Mutating a minibinder against a putative pre-16S rRNA nuclease

The target is a putative pre-16S rRNA nuclease from bacteria, possibly a single domain of the protein. Its sequence is: MSYFVIEPKDYNLRFMRKTAKLEYYLGLDYGRSKVGLAVADSETKIAFAHKTIYNNKNFIETLRGIVKEEQIDRIIIGKLNYAGENKKAFEAEEIGETLEKELGIAVEYQEEMFSTKMAENNLKERGAKKIKKLDNQEAARIILQSWLDKSEK

The binder is a helical miniprotein of 65 residues that starts as: MTKKEFRQRAMWLLFRAMHQIGRISKVMIDDGVLDEEVLEFLAMVKEELKEMLLELAKEEAEENQ

In silico complex, binder last:
């Protein structure tokens, strides 16, 4: 007696159309003194450097305003993943948990294949006076774009 | 301003415009001001801006190769 008819389903095409929804993303390059910010959307999947803000006592409230203004649905935080950088990885996870609690927003982590610190050192050696702001924002853009490229499904 | 810098600035401005259109549309819908003609027009403009942005991104990708 035949009971089951299991038909294959094309989840790839239907799933992509079913989940095609406009979302906005915020990338963070979290540093002790300054935090770089980048923004992107789920339709174009192109990340843009946005702002650099100070990591001070008002940081959470400053970020809350930005998240609301930019209508951010998800925060992506850069996390270093090799020796000598474990301290920075723990700090990223700690701030991510705080942001999730305080802002009520989904947080994900993007492992940085290239150290943001190494990029800063290279730019400093070239003597650019605007490096600090561009470094932080550009690092955030690279983090966010890497996440977008990996999450393209 | 270099050609690359100009293109990146244009892409940013297109992204900002698209984002603002989305905010306007959301306010209209949330407040119950559902003027379908205006919402459709905003969607059309947003789509045109998206196409321009994607064309610039394609040019940037080709230049970097």
């Amino acid at each position: 007696m035949s009971y089951f008819v299991i038909e294959p389903k094309d989840y790839n095409l239907r799933f992509m159309r079913k989940t095609a929804k406009l979302e906005y993303y915020l990338g963070l390059d979290y540093g002790r003194s300054k935090v770089g910010l980048a923004v992107a959307d789920s339709e174009t999947k192109i990340a843009f450097a946005h702002k650099t803000i100070y990591n001070n006592k008002n940081f959470i409230e400053t970020l809350r305003g930005i998240v609301k203004e930019e209508q951010i649905d998800r925060i992506i935080i850069g996390k270093l993943n090799y020796a000598g950088e474990n301290k920075k990885a723990f700090e990223a996870e700690e701030i991510g948990e705080t942001l999730e609690k305080e802002l009520g927003i989904a947080v994900e982590y993007q492992e940085e294949m290239f150290s943001t610190k190494m990029a800063e050192n290279n730019l400093k050696e070239r003597g650019a006076k605007k490096i600090k702001k561009l470094d932080n924002q550009e690092a955030a853009r690279i983090i966010l774009q890497s996440w977008l490229d990996k999450s393209e499904k | 301003m270099t050609k690359k810098e100009f293109r990146q600035r244009a892409m940013w401005l297109l992204f900002r415009a698209m984002h603002q259109i989305g905010r306007i549309s959301k306010v209209m819908i949330d407040d119950g001001v559902l003027d379908e003609e205006v919402l459709e027009f905003l969607a059309m403009v947003k789509e045109e801006l998206k196409e321009m942005l994607l064309e610039l991104a394609k040019e940037e990708a080709e230049e970097n190769q």

The starting site centres on target strands carrying Y24, V39, A40, D41 and F48, bordered by a loop with E43, T44 and I46 and by the polar stretch E69, E70 and Q71. All structures and binding outcomes here are computed, not measured. Each candidate is built from and compared with the current lead, initially the starting design.

Binder R16 forms a salt bridge with target E70. With R to Y at position 16, would the binder hold on more firmly? No, less firmly, by the prediction. Tyrosine finds no steady partner, suggesting that the lost charge pair outweighs new polar contacts from binder H19 and K50.

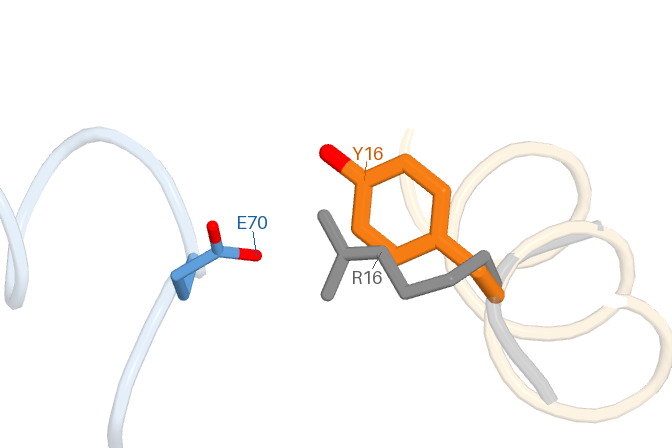
R to Y at position 16 beside target E70, with the old side chain gray, the new one orange and the target blue. These views use one predicted model apiece and draw its polar contacts as dashes; the text counts only contacts that most of the models share.

Binder R23 rests against target Q71. How does R to Q at position 23 look? Unremarkable: predicted binding is about the same, so the mutation is not kept. Glutamine retains that contact and hydrogen-bonds to the target's E69 backbone, so a positive charge seems optional here.

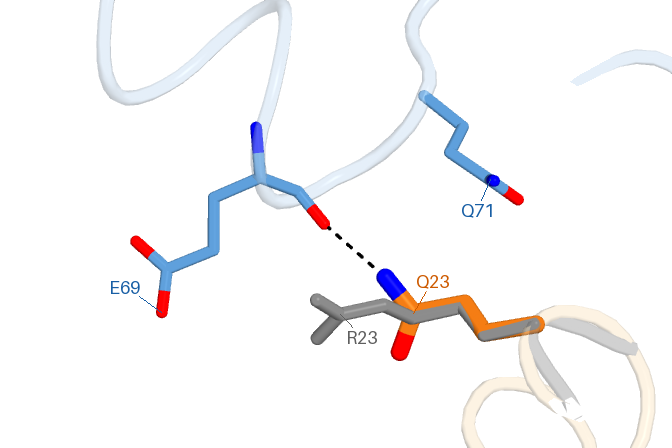
R to Q at position 23, with target E69 and Q71.

Binder F15 lies across target V39, A40, D41 and F48, while binder K26 grazes Q71. F to Q at position 15 with K to M at position 26: keep or toss? Toss; modelled binding worsens. Glutamine retains only target F48, and methionine just brushes R17. Losing the aromatic cover over the strands is the likely cost, though the mutations are not tested separately.

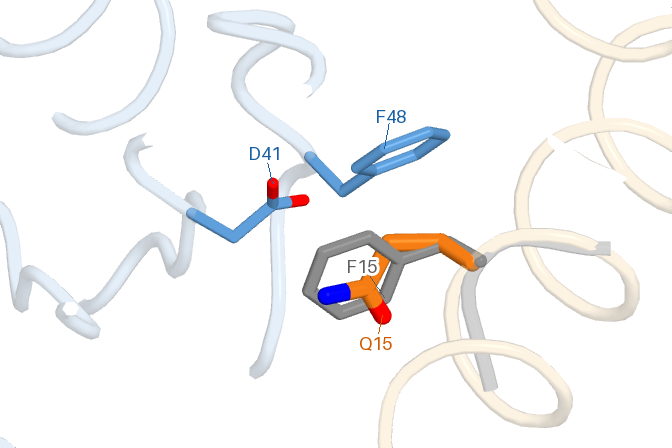
F to Q at position 15, with target D41 and F48.

Binder R23 and, faintly, K26 touch target Q71, and binder L54 meets T44. Is a candidate with R to E at position 23, K to Y at position 26 and L to G at position 54 stronger than the current lead? No, it is predicted to be far weaker. Its placement is uncertain, but an acid near target E69 and a helix-loosening glycine are plausible liabilities.

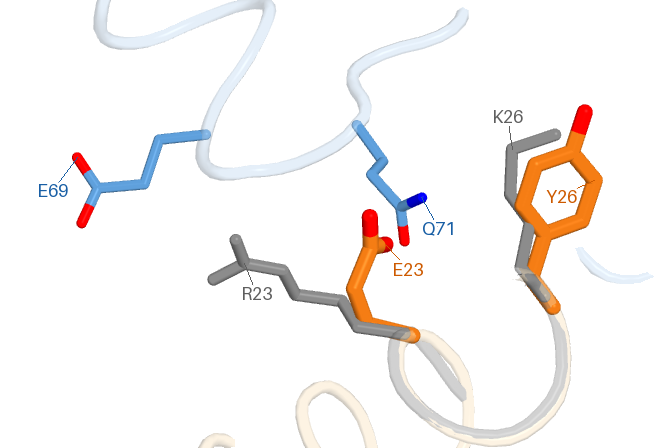
R to E at position 23 and K to Y at position 26, overlaid on the lead's pose near target E69 and Q71.

Binder M11 nestles against target I46 and F48. Would M to Y at position 11 give a firmer hold? No, the computed hold is far weaker. No reliable bound arrangement emerges; perhaps a rigid ring cannot fit where flexible methionine does.

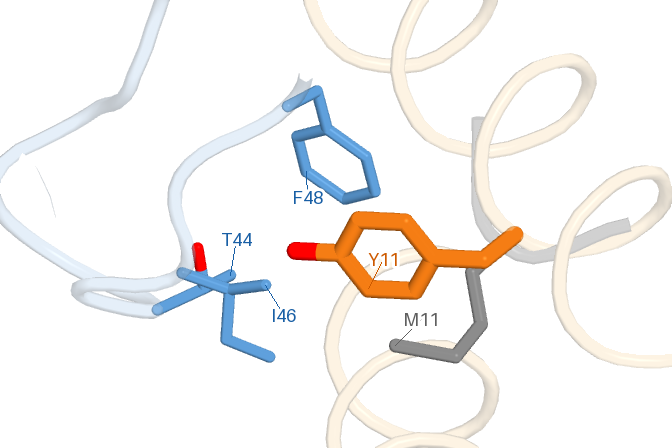
M to Y at position 11, overlaid on the lead's pose near target T44, I46 and F48.

Binder M11 and F15 share target F48, while binder H19 touches Y24 and hydrogen-bonds to the E70 backbone. How do M to V at position 11, F to L at position 15 and H to F at position 19 look? Poor; predicted binding deteriorates. The binder shifts, and its new F19 takes over the strand patch that its F15 covered. Leucine moves to target I46 and valine has no lasting contact, so the rearrangement apparently recovers only part of what is lost.

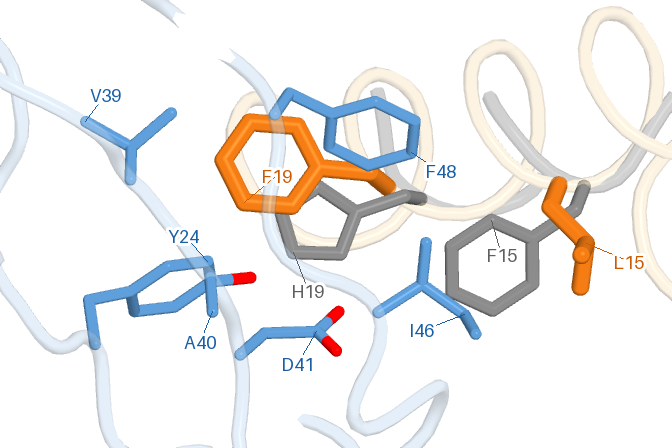
H to F at position 19 and F to L at position 15, with target Y24, V39, I46 and F48.

Binder M11 contacts target I46 and F48, and binder A57 skims I46. M to Q at position 11 with A to L at position 57: keep or toss? Toss; modelled binding worsens sharply. Leucine reaches target I46, but glutamine hardly meets F48, and binder L53 and L54 lose loop contacts. A polar residue probably suits this greasy patch badly, though leucine may also displace its neighbours.

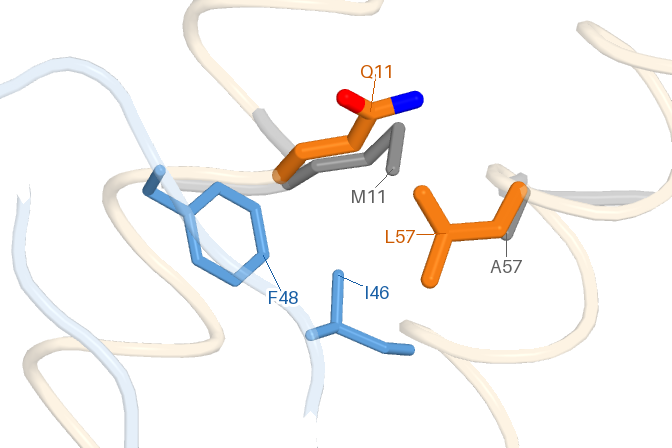
M to Q at position 11 and A to L at position 57, with target I46 and F48.

Binder H19 sits against target Y24 and E70. Does H to E at position 19 make a stronger binder? No, a weaker one is predicted. Glutamate still touches target Y24, but loses the backbone hydrogen bond and puts negative charge beside E70, which probably repels it.

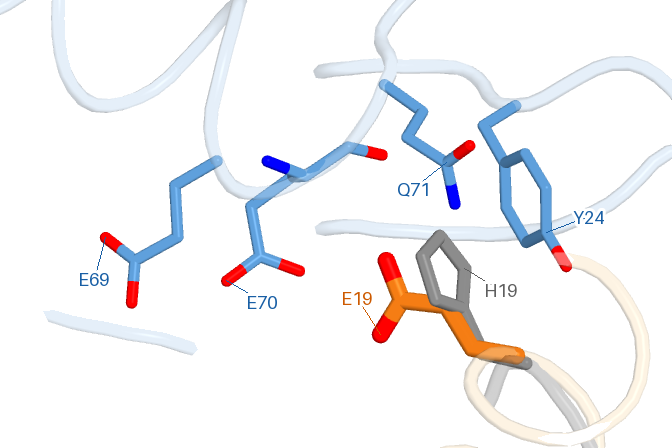
H to E at position 19, with target Y24, E69, E70 and Q71.

Binder W12, F15 and L53 surround target F48, with the tryptophan also reaching V39 and H50. Would W to H at position 12, F to T at position 15 and L to S at position 53 tighten the hold? No, it is expected to loosen greatly. The complex cannot be modelled with confidence, but smaller, more polar side chains presumably strip away much of the hydrophobic interface.

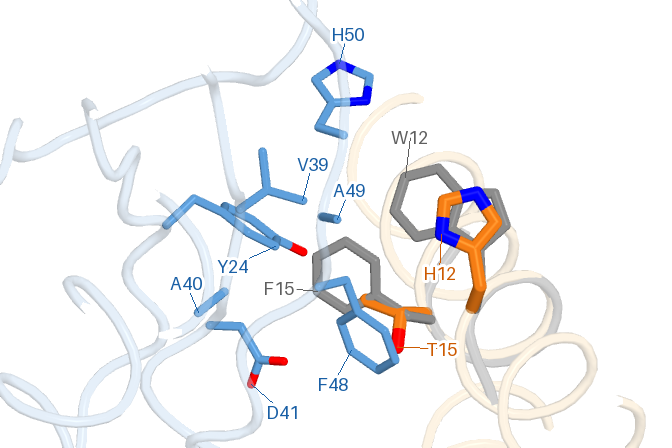
F to T at position 15 and W to H at position 12, overlaid on the lead's pose near target V39, F48 and H50.

Binder R23 leans on target Q71. How does R to D at position 23 look? Poor; computed binding declines. Aspartate hydrogen-bonds to target Q71, while binder L53 loses I46. Since neutral glutamine is tolerated, negative charge near target E69 and E70 is a likely cause.

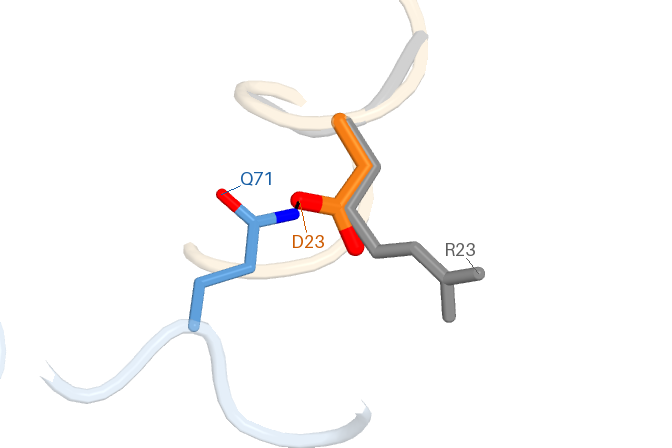
R to D at position 23, with target Q71.

Binder R16 and H19 both engage target E70, and binder A57 lightly meets I46. R to N at position 16, H to N at position 19 and A to L at position 57: keep or toss? Toss; predicted binding falls steeply. There is no dependable structure to inspect, though replacing both partners of target E70 may contribute.

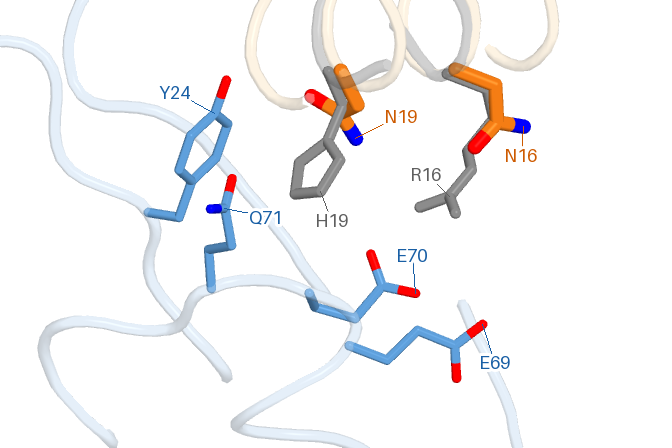
H to N at position 19 and R to N at position 16, overlaid on the lead's pose near target Y24 and E70.

Binder R16 pairs with target E70, binder R23 touches Q71, and binder K50 grazes E43 and T44. Is a candidate with R to Y at position 16, R to M at position 23 and K to R at position 50 stronger? No, it is modelled as far weaker. Its contacts are unresolved, but the tyrosine is unfavorable alone and probably shares the blame.

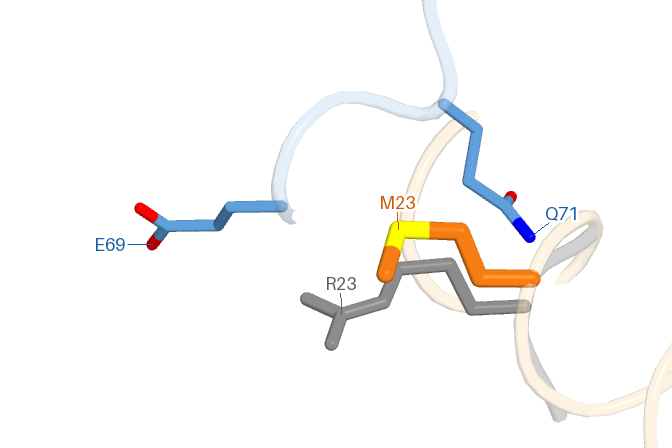
R to M at position 23, overlaid on the lead's pose near target E69 and Q71.

Binder F15, H19 and R23 span the target from F48 to Q71. Would F to V at position 15, H to Y at position 19 and R to S at position 23 grip more firmly? No, far less firmly, according to the calculation. The binder finds no convincing position; valine may be too small to cover the strands, but its effect is not isolated.

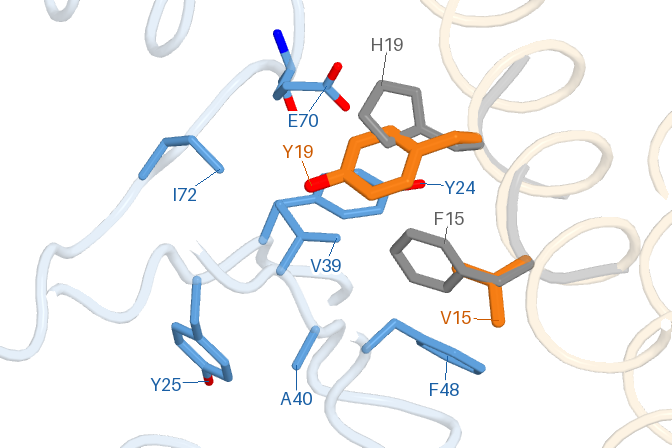
H to Y at position 19 and F to V at position 15, overlaid on the lead's pose near target Y24, V39, F48 and E70.

Binder K46 makes a salt bridge with target E43. How does K to R at position 46 look? Promising: predicted binding improves, and this becomes the current lead. Arginine keeps the bridge and also reaches target L22, while binder E40 and K50 settle against N12 and T44 respectively. Its broader charged group seems to add packing without sacrificing the charge pair.

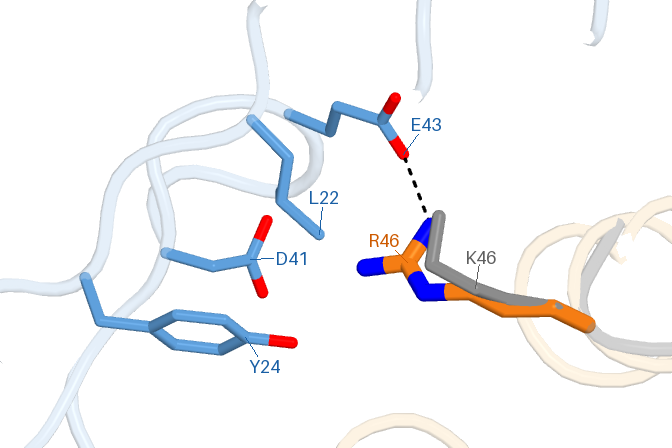
K to R at position 46, with target L22, Y24, D41 and E43.

Binder A43 brushes the target's own F15, binder M44 has no steady partner, and binder L53 contacts T44 and F48. A to L at position 43, M to W at position 44 and L to Y at position 53: keep or toss? Toss; computed binding is much worse. No trustworthy pose results, so crowding by the larger side chains is only a guess.

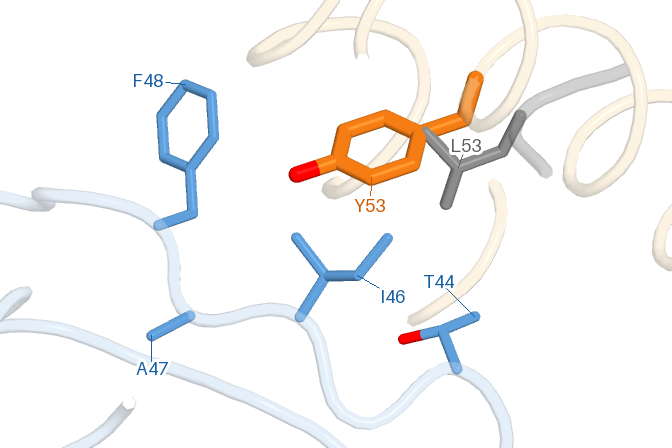
L to Y at position 53, with target T44, I46, A47 and F48.

Binder G22 scarcely reaches target Q71, where binder R23 rests. Do G to V at position 22 and R to K at position 23 make a stronger binder? Yes, stronger by the prediction, and both join the current lead. Valine meets target L22 and Y24, while lysine keeps Q71 and adds a salt bridge and backbone hydrogen bond with E69. Binder K4 and Q8 also gain target R126. Filling the space beside glycine and pairing charges could each help.

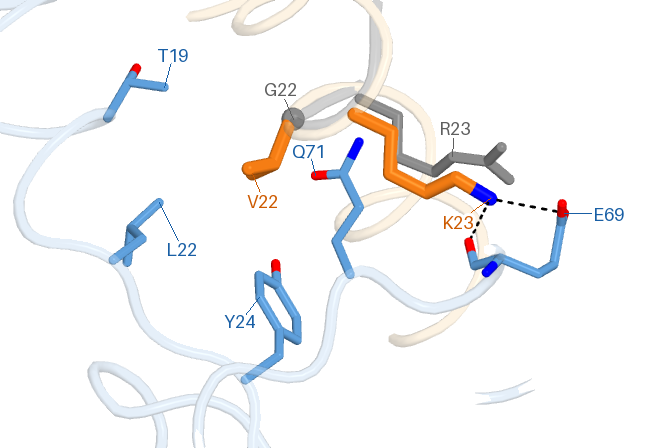
R to K at position 23 and G to V at position 22, with target L22, Y24, E69 and Q71.

Binder E36 hydrogen-bonds to target N12, binder A43 touches target F15, and binder R46 engages L22 and E43. Would E to F at position 36, A to G at position 43 and R to H at position 46 hold more firmly? Yes, the modelled hold is firmer, and all are carried forward. Phenylalanine lies against target Y11, L13 and M16. Histidine trades arginine's contacts for target F15, which glycine only skims. Binder I21, I29 and L39 gain target F15, T19 and M16 respectively, so broader nonpolar contact may outweigh the lost salt bridge.

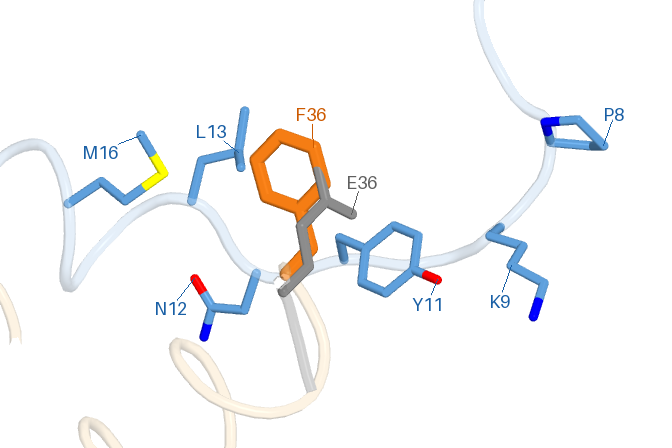
E to F at position 36, with target Y11, N12, L13 and M16.

Binder S25 sits against target F15. How does S to A at position 25 look? Unremarkable, with predicted binding about level and the current lead retained. Alanine makes the same contact, suggesting that the hydroxyl adds little.

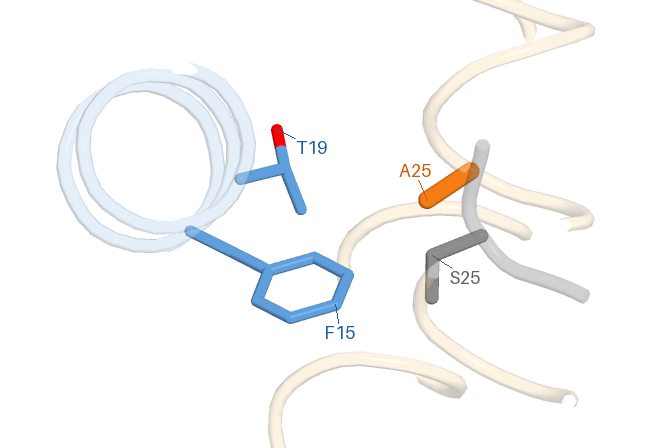
S to A at position 25, with target F15 and T19.

Binder Q8 hydrogen-bonds to target R126, and binder F36 covers Y11, L13 and M16. Q to R at position 8 with F to G at position 36: keep or toss? Either; computed binding hardly changes, so the current lead stays. Arginine hydrogen-bonds to the target's A47 backbone but approaches positively charged R141, and glycine merely grazes N12. The contacts do not readily explain the tie: the phenylalanine may be dispensable, or arginine may compensate.

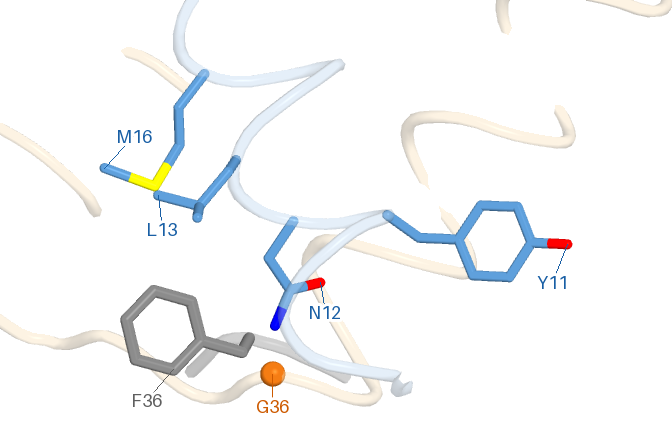
F to G at position 36, with target Y11, N12, L13 and M16.

The best design carries V22, K23, F36, G43 and H46. It has a confidently modelled interface and is predicted to bind far better than the start. Its sequence is: MTKKEFRQRAMWLLFRAMHQIVKISKVMIDDGVLDFEVLEFLGMVHEELKEMLLELAKEEAEENQ

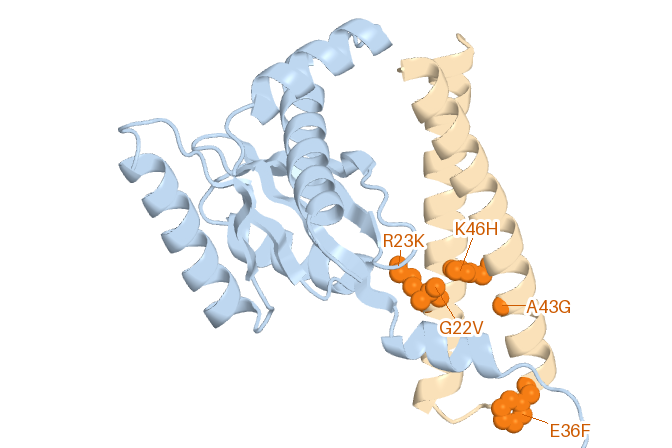
The final complex, with the target pale blue, the binder pale orange and side chains that differ from the start as orange spheres.

What does this target want from a binder? The predictions favor a hydrophobic core around target F48 and V39, with flexible M11, aromatic W12 and F15, and aliphatic L53 on the binder. Of these, only position 11 is tested alone. Beside the core, they favor positively charged R16 and hydrogen-bonding H19 facing target E70, and a positive or neutral polar side chain at binder position 23.

They also favor extending nonpolar contact to target L22, F15 and M16, as binder V22, F36 and H46 do, although these arrive in groups and none earns sole credit. The changes to avoid, on this computed evidence, are acids at binder positions 19 and 23, tyrosine at 11 or 16, and combinations that make the core smaller or more polar.